Scientist: The target is the phosphatase domain-containing protein annotated as polynucleotide kinase PNKP: MTDTKTQLKTAIFDMDGTLVDVTSVRHLIFQKPRDYEGFYVGGAQCPPNKGVLAQAIDMHERGYEIIIVTGRDRKYEGLTRGWLARHFPHYTALFMREDGDRRPAHIVKEEILGALLMFGRDVVFAADDDPKIIEMWTRNGIDTMHVPGWKDR

The starting design is a 70-residue minibinder: MSEETKKKNLRKRYLEKLEEMENVIGDLPKEEIEKMKEWIKNLDKEKILEFLVKYYAKYVEKKKEKKKKQ

Co-folded model of the target and the binder:
């Protein structure tokens, strides 16, 4: 076991409210009833958050592996990959919410973190907007970009 | 080290990991194993990572069970 180049430095980026500026559609998930379809379909037209995008581009240019982890249902995969193709195509993998998985997002993301660590990644950075998820990254010792604009729900 | 040698070593490591997961989990579907072997052959990083994440929780659970039985 002599290959010291096998531990990849890895950064994890959330999409909605992080890479994606969802200001124009955010109200759809705060109303009752919540309109998740409208939020995710409308999200395909939302611009990137320039500060977060710049961070992702910078880390990619420095050789970091970029993993995108989103709470979007996999049925929106085509729209989601379309957005990434237009704005940030430099990711190694996209993880979406799997059909039937109703666990809280911070639990799902912590599981993904565990898998990445077990399989040789050095996860050094995460960007997110949800306070519960940020607490999870911080508890795991990961340098975290907290994107403002989240309200407690 | 040549690019071909680096790829050969990487495939070997992923195949060893797959074998470990097969042994620990015990009931991985055969069709899933065959898909993973093809992804490893092609070094399809995204599909390899998806497989690893998909079965991570079961792997950890089963590994704990085997430790308790020792």
């Amino acid at each position: 076991m002599t290959d010291t180049k096998t531990q990849l430095k890895t950064a994890i980026f959330d999409m909605d409210g992080t890479l994606v500026d969802v200001t124009s559609v955010r109200h759809l998930i705060f109303q009752k009833p919540r309109d998740y379809e409208g939020f995710y379909v409308g999200g395909a037209q939302c611009p990137p958050n320039k500060g977060v995008l710049a961070q992702a581009i910078d880390m990619h240019e420095r050789g970091y592996e970029i993993i995108i982890v989103t709470g979007r249902d996999r049925k929106y995969e085509g729209l989601t990959r379309g957005w990434l193709a237009r704005h940030f195509p430099h990711y190694t993998a996209l993880f979406m919410r799997e059909d039937g998985d109703r666990r809280p997002a911070h639990i799902v993301k912590e599981e993904i973190l565990g898998a990445l660590l077990m399989f040789g990644r050095d996860v050094v950075f995460a960007a997110d907007d949800d306070p519960k998820i940020i607490e999870m990254w911080t508890r795991n010792g990961i340098d975290t970009m907290h994107v403002p604009g989240w309200k407690d729900r | 080290m040549s690019e071909e040698t680096k790829k050969k070593n990487l495939r070997k490591r992923y195949l060893e990991k797959l074998e470990e997961m097969e042994n620990v989990i015990g009931d991985l579907p055969k069709e899933e194993i065959e898909k993973m072997k093809e992804w490893i052959k092609n070094l399809d990083k995204e599909k390899i990572l998806e497989f690893l994440v998909k079965y991570y929780a079961k792997y950890v659970e089963k590994k704990k069970e085997k430790k308790k039985k020792q």

How does it sit?

Colleague: Binder helix 3 does most of the touching. Its K45, E46, L49 and V53 run from the target's R81 and T92 to F95 over to R121 and A115, while L52, Y56 and Y59 meet the target helix spanning E111 to F119. Binder helix 1 rests K17 and M21 on F119. All structures and binding effects here are computed predictions, not laboratory measurements.

Scientist: With that as the parent, what does E46->D do?

Colleague: Binder E46 forms a salt bridge with target R81, lies against A93 and hydrogen-bonds to the L94 backbone. The modelled interface deteriorates sharply, leaving no reliable placement. Aspartate keeps the charge but is probably too short to reach both polar partners.

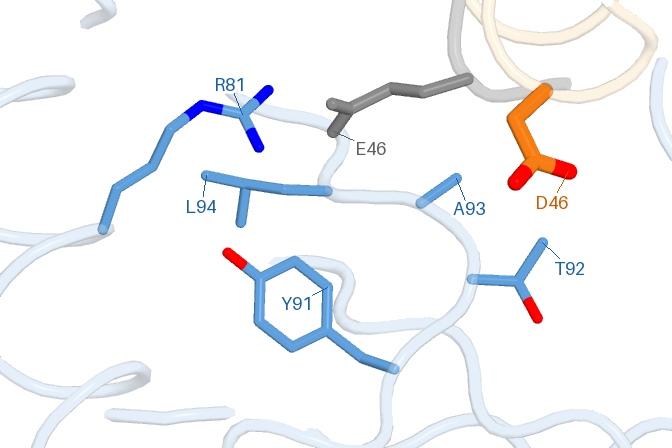
E46->D, with the old side chain gray, the new one orange, and target residues including R81, A93 and L94 blue. Here and below, any dashes link polar atoms that lie close in one sampled model; the text follows the consensus of the predictions, so the two can differ.

Scientist: What about L49->R?

Colleague: The leucine leans on target R121. This edit makes the modelled interface deteriorate badly, and the binder's position becomes uncertain. A positive charge beside R121 would likely be repelled.

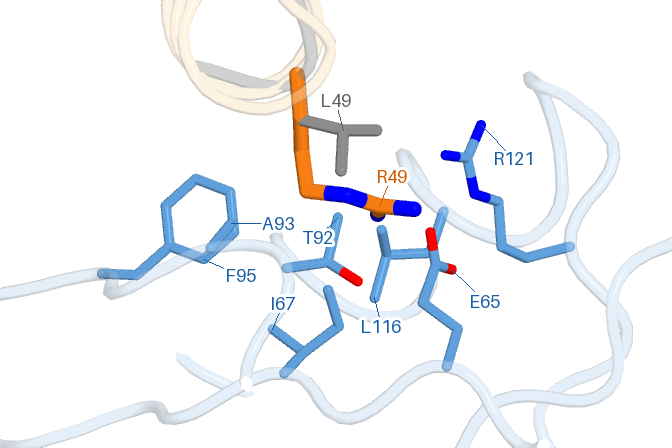
L49->R laid onto the parent's pose, near target I67, F95 and R121.

Scientist: And E16->L, in helix 1?

Colleague: E16 has no lasting contact with the target. The modelled interface is essentially unchanged, and leucine finds no partner either, so the parent stays.

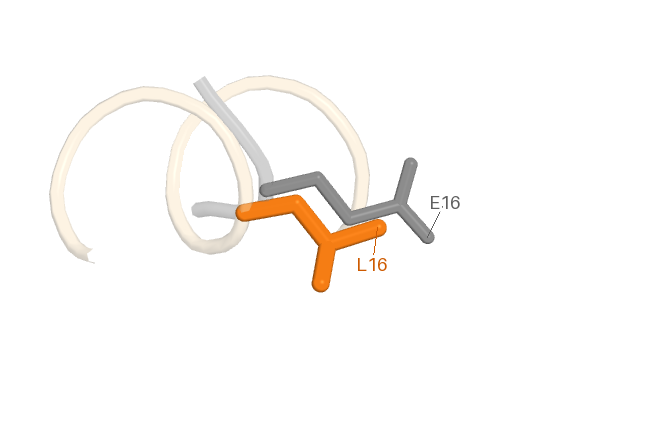
E16->L, with no target residue near enough to draw.

Scientist: How does E46->I fare?

Colleague: It replaces the glutamate linking target R81 and L94. The modelled interface deteriorates severely, with no dependable pose. Isoleucine's side chain offers neither a salt bridge nor a hydrogen bond, which presumably matters here.

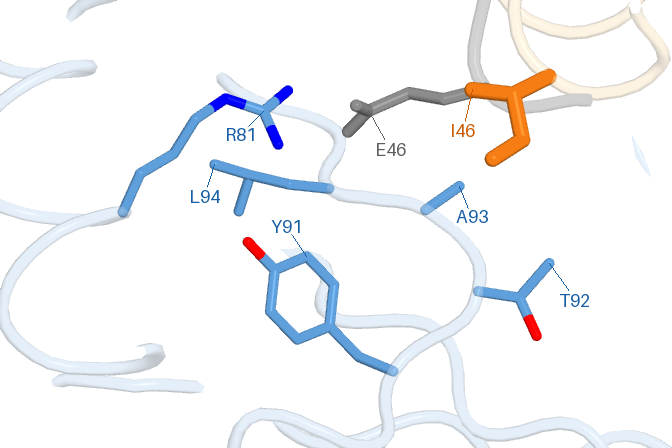
E46->I beside target R81, A93 and L94.

Scientist: What happens with R13->K?

Colleague: Binder R13 only grazes target T6. The modelled interface holds level. Lysine makes no steady contact, but there seems little to lose, and R13 stays.

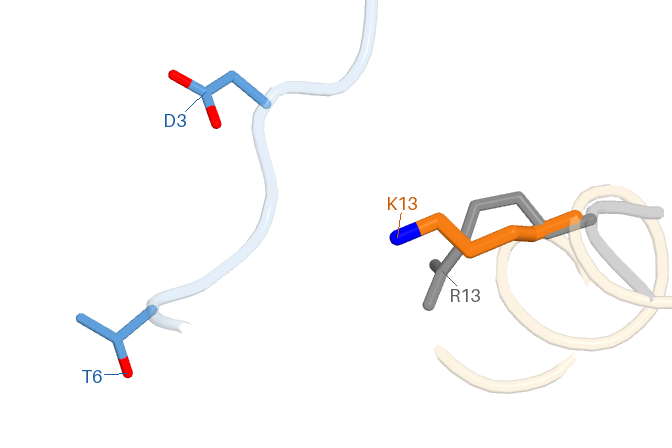
R13->K near target D3 and T6.

Scientist: And L49->A?

Colleague: This is again the leucine against target R121. A large deterioration of the modelled interface follows, and the binder has no trustworthy placement. Alanine adds no charge, so the position apparently needs nonpolar bulk.

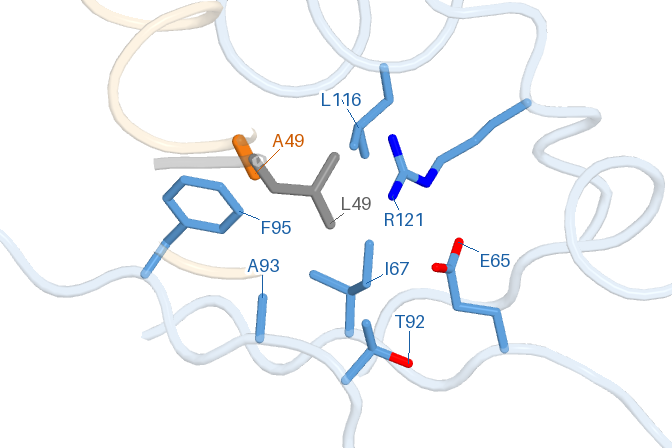
L49->A among target I67, F95, L116 and R121.

Scientist: What does E50->Q do?

Colleague: Binder E50 just brushes target R81, L94 and F95. The modelled interface improves, and this becomes the parent. Q50 hydrogen-bonds to the L94 backbone and lies against F95. A neutral amide can donate a hydrogen bond and is easier to bury than a carboxylate, which may explain the gain.

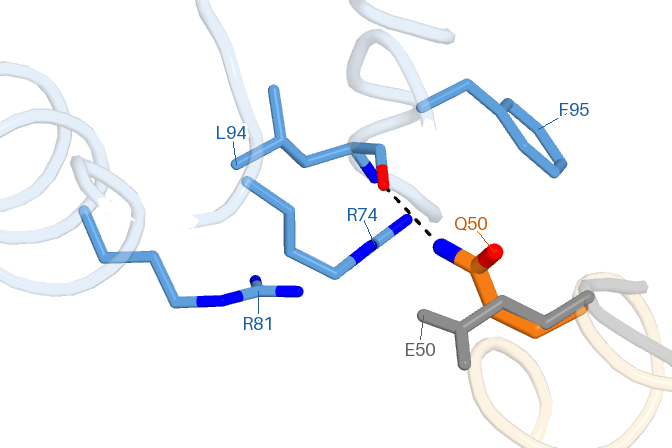
E50->Q with target R81, L94 and F95.

Scientist: What about E46->D + L49->V?

Colleague: E46 holds target R81, A93 and L94, and L49 meets R121. The modelled interface deteriorates greatly, and no convincing pose emerges. Both side chains probably lose reach, and the aspartate was already damaging alone.

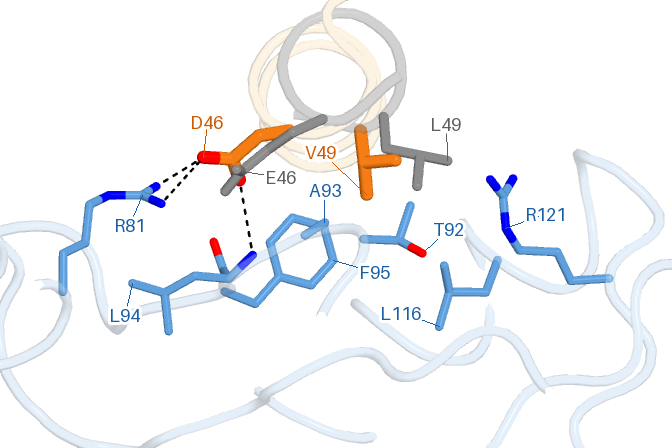
E46->D + L49->V near target R81, L94, F95 and R121.

Scientist: And E46->Y + Y56->T?

Colleague: Besides the glutamate at target R81, this changes the tyrosine covering target E111, G114, A115 and M118. The modelled interface deteriorates steeply, with placement in doubt. Losing either the salt bridge or the broad ring could be responsible.

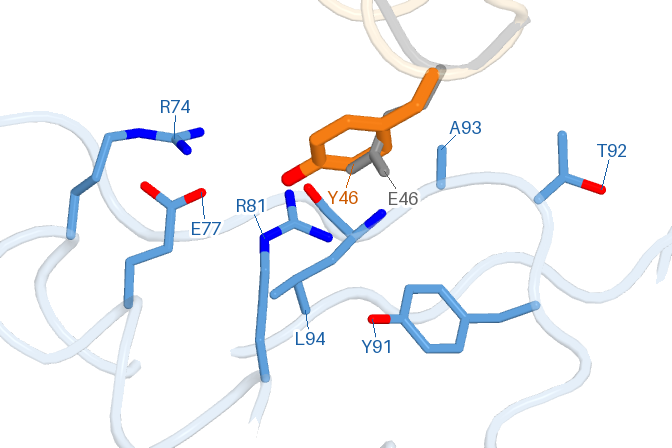
E46->Y laid onto the parent's pose, near target R81, A93 and L94.

Scientist: How does L49->V do by itself?

Colleague: Only the leucine on target R121 changes. The modelled interface deteriorates, though less drastically than with the paired edit. Valine touches target F95 instead of R121, suggesting that it is suitably nonpolar but too short.

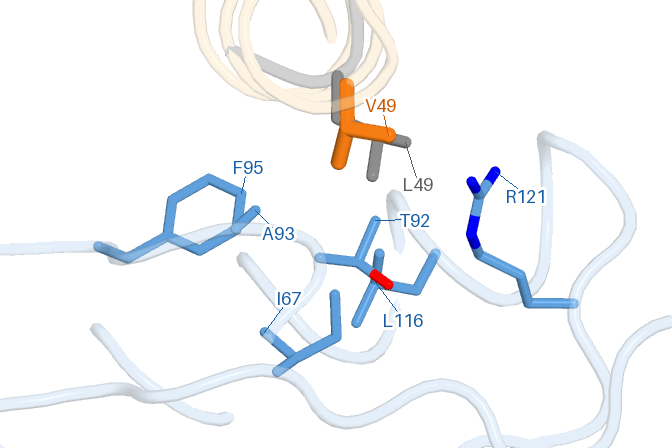
L49->V among target I67, F95 and R121.

Scientist: What comes of L49->R + Q50->K?

Colleague: L49 rests on target R121, and Q50 engages L94 and F95. The modelled interface deteriorates heavily. The binder adopts another pose, where R49 skims target E111 and A115 and K50 has no stable partner. Added positive charge plausibly suits this arginine-flanked patch poorly.

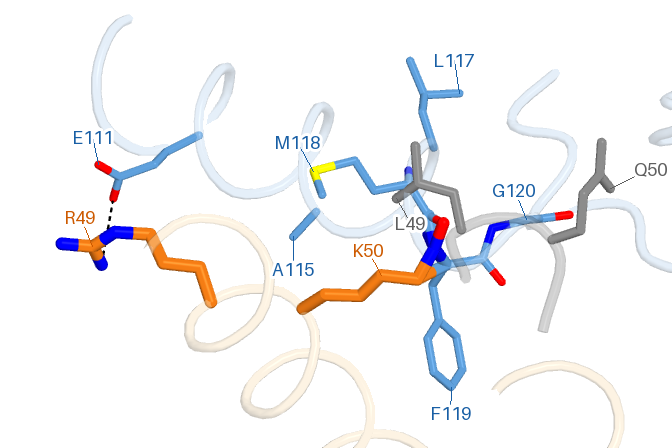
L49->R + Q50->K, with the parent laid onto the new pose, near target E111, A115 and F119.

Scientist: And K17->E?

Colleague: Binder K17 lies against target F119. Here the modelled interface improves, giving a new parent. E17 keeps that contact and adds a salt bridge to target R121, the likely source of the gain. Binder R13 also settles against target L8 and hydrogen-bonds to the G120 backbone. That brings it near R121, a repulsion E17 may soften.

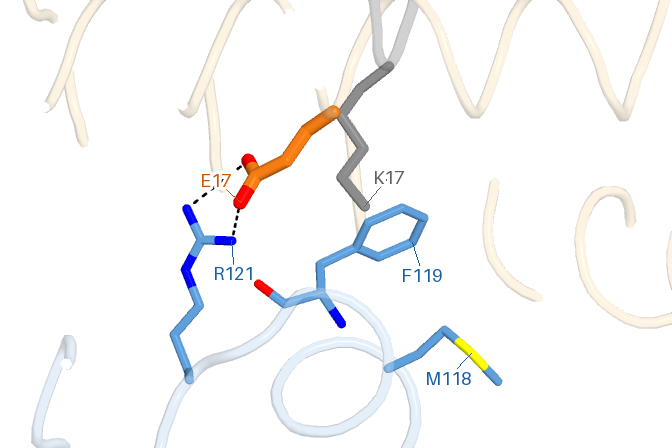
K17->E with target M118, F119 and R121.

Scientist: What does A57->L do?

Colleague: Binder A57 hardly reaches target E111. The modelled interface comes out about the same, so the edit is not kept. L57 touches target E111 and A115, and binder L49 gains I67, F95 and L116. However, binder E17 loses F119, and Y56 loses E111 and G114, so the changes seem to cancel.

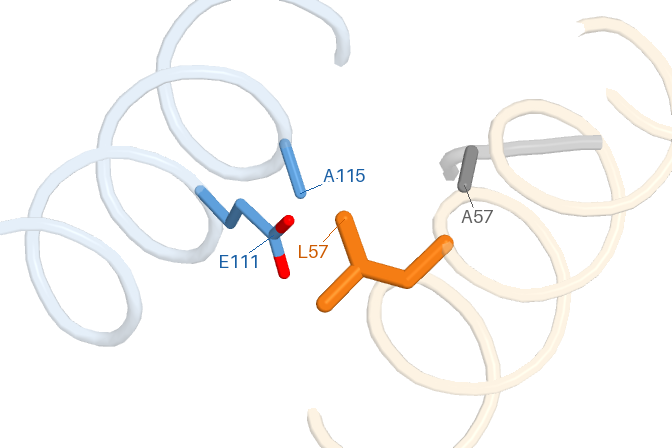
A57->L beside target E111 and A115.

Scientist: And E16->S?

Colleague: E16 still has no regular partner on the target. There is no real change in the modelled interface, probably because serine has none either. The parent stays.

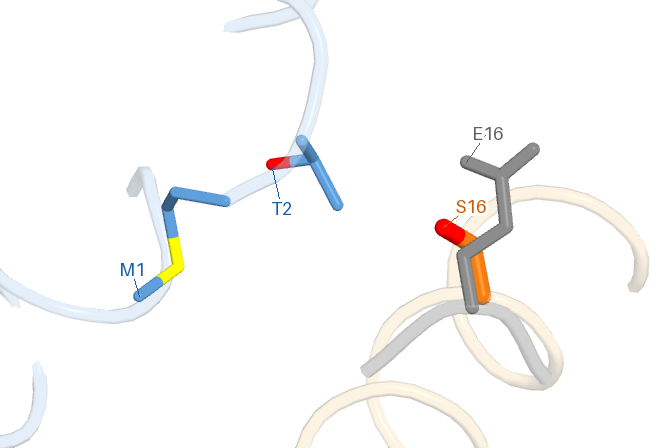
E16->S with target M1 and T2.

Scientist: How about a round with E17->V + Q50->K?

Colleague: E17 meets target F119 and R121, while Q50 meets L94 and F95. The modelled interface deteriorates. V17 keeps F119 but lacks the salt bridge, and binder R13 lets go of target L8 and G120. K50 retains glutamine's contacts but puts a positive charge near target R81. Either edit could account for the loss.

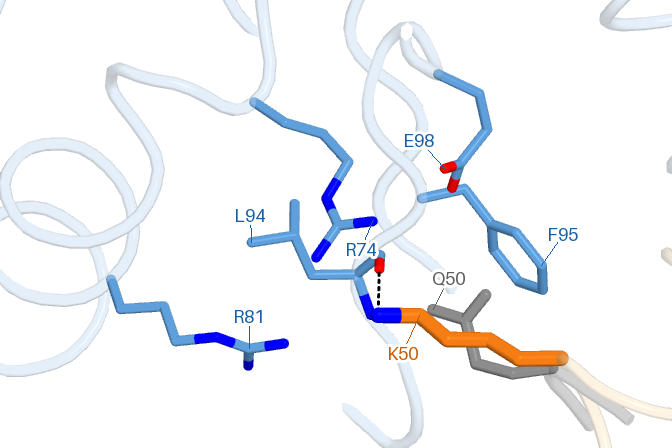
Q50->K near target R81, L94 and F95.

Scientist: And E17->M + V24->G?

Colleague: E17 pairs with target R121 and touches F119, whereas binder V24 has no consistent target contact. With both edits, the modelled interface deteriorates. M17 still touches F119, but the salt bridge and those R13 contacts disappear again. That points to the charge at 17, although glycine may also weaken helix 1.

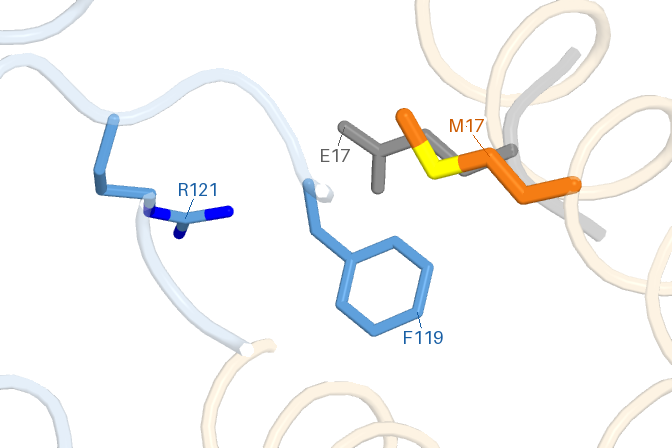
E17->M with target F119 and R121.

Scientist: What happens with E20->K + A57->P?

Colleague: Binder E20 only grazes target F119, as A57 does target E111. The modelled interface improves, and both edits enter the parent. K20 hydrogen-bonds to the target's M118 backbone and lies along F119, P57 remains at the edge of E111, and binder L49 gains target A93. The contacts suggest lysine is the reason, but this round cannot separate the two.

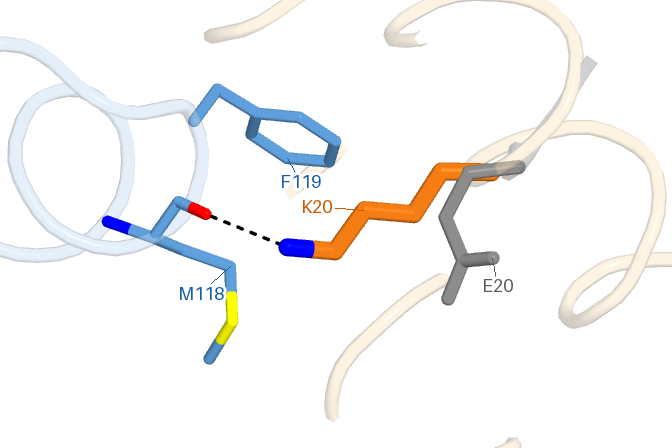
E20->K beside target M118 and F119.

Scientist: And Y56->K + Y59->H?

Colleague: Y56 covers target E111, G114, A115 and M118, and Y59 now covers M118 and F119. The modelled interface deteriorates sharply. K56 keeps those neighbours except E111, H59 makes no lasting contact, and binder L49 loses target R121. This target helix probably favors large, mostly nonpolar rings, though neither edit is isolated.

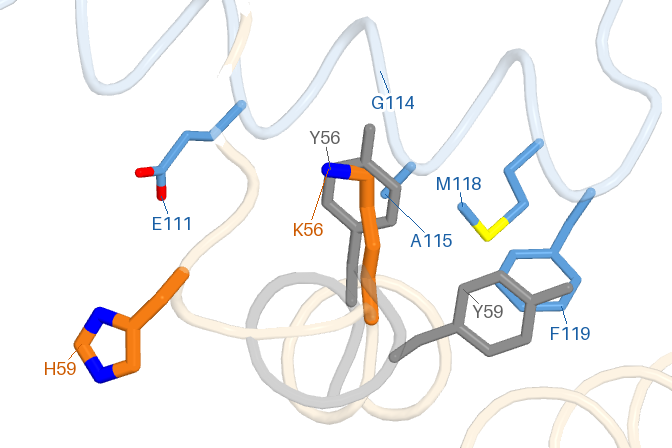
Y56->K + Y59->H against target E111, G114, A115, M118 and F119.

Scientist: What about Y59->F?

Colleague: The tyrosine sits on target M118 and F119. The modelled interface stays much as it is, and the parent is retained. Phenylalanine makes the same contacts, so the hydroxyl appears dispensable.

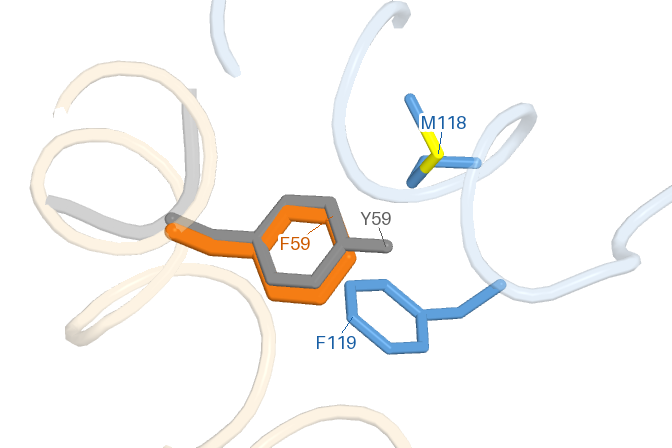
Y59->F with target M118 and F119.

Scientist: Which design is best overall?

Colleague: The one carrying K17->E + E20->K + E50->Q + A57->P. Its modelled interface improves greatly on the start and is predicted with confidence: MSEETKKKNLRKRYLEELEKMENVIGDLPKEEIEKMKEWIKNLDKEKILQFLVKYYPKYVEKKKEKKKKQ

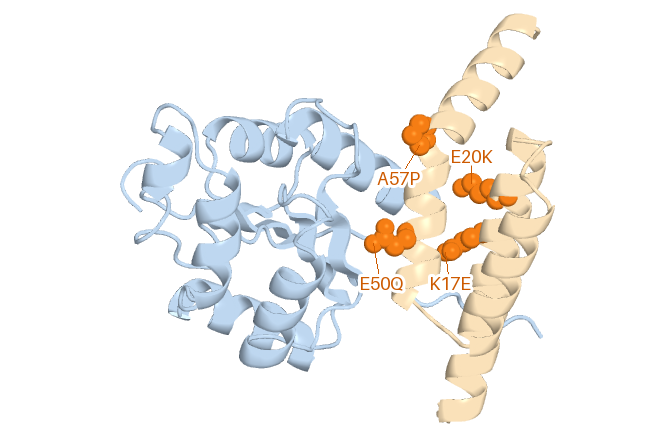
The whole final complex, with the target pale blue, the binder pale orange and the side chains that differ from the start as orange spheres.

Scientist: So what does this target want from a binder?

Colleague: The predictions favor nonpolar packing bordered by well-placed polar groups. On binder helix 3, that means glutamate at 46 to reach target R81 and L94, leucine at 49 against I67, A93 and R121, and glutamine at 50 for L94 and F95. Binder K45 pairs with target E65. Binder M21, L52 and V53 supply nonpolar contacts along the target helix, joined by tyrosine at 56 and tyrosine or phenylalanine at 59.

On helix 1, they favor glutamate at 17 facing target R121, with binder R13 and K20 reaching the target backbone, though K20's benefit is seen only alongside P57. Position 16 appears tolerant. They disfavor shortening E46 or removing its charge, and shrinking or charging L49. Judging from paired edits, it also seems best to avoid lysine at 50, a neutral residue at 17, and trading the rings at 56 and 59 for smaller or more polar side chains.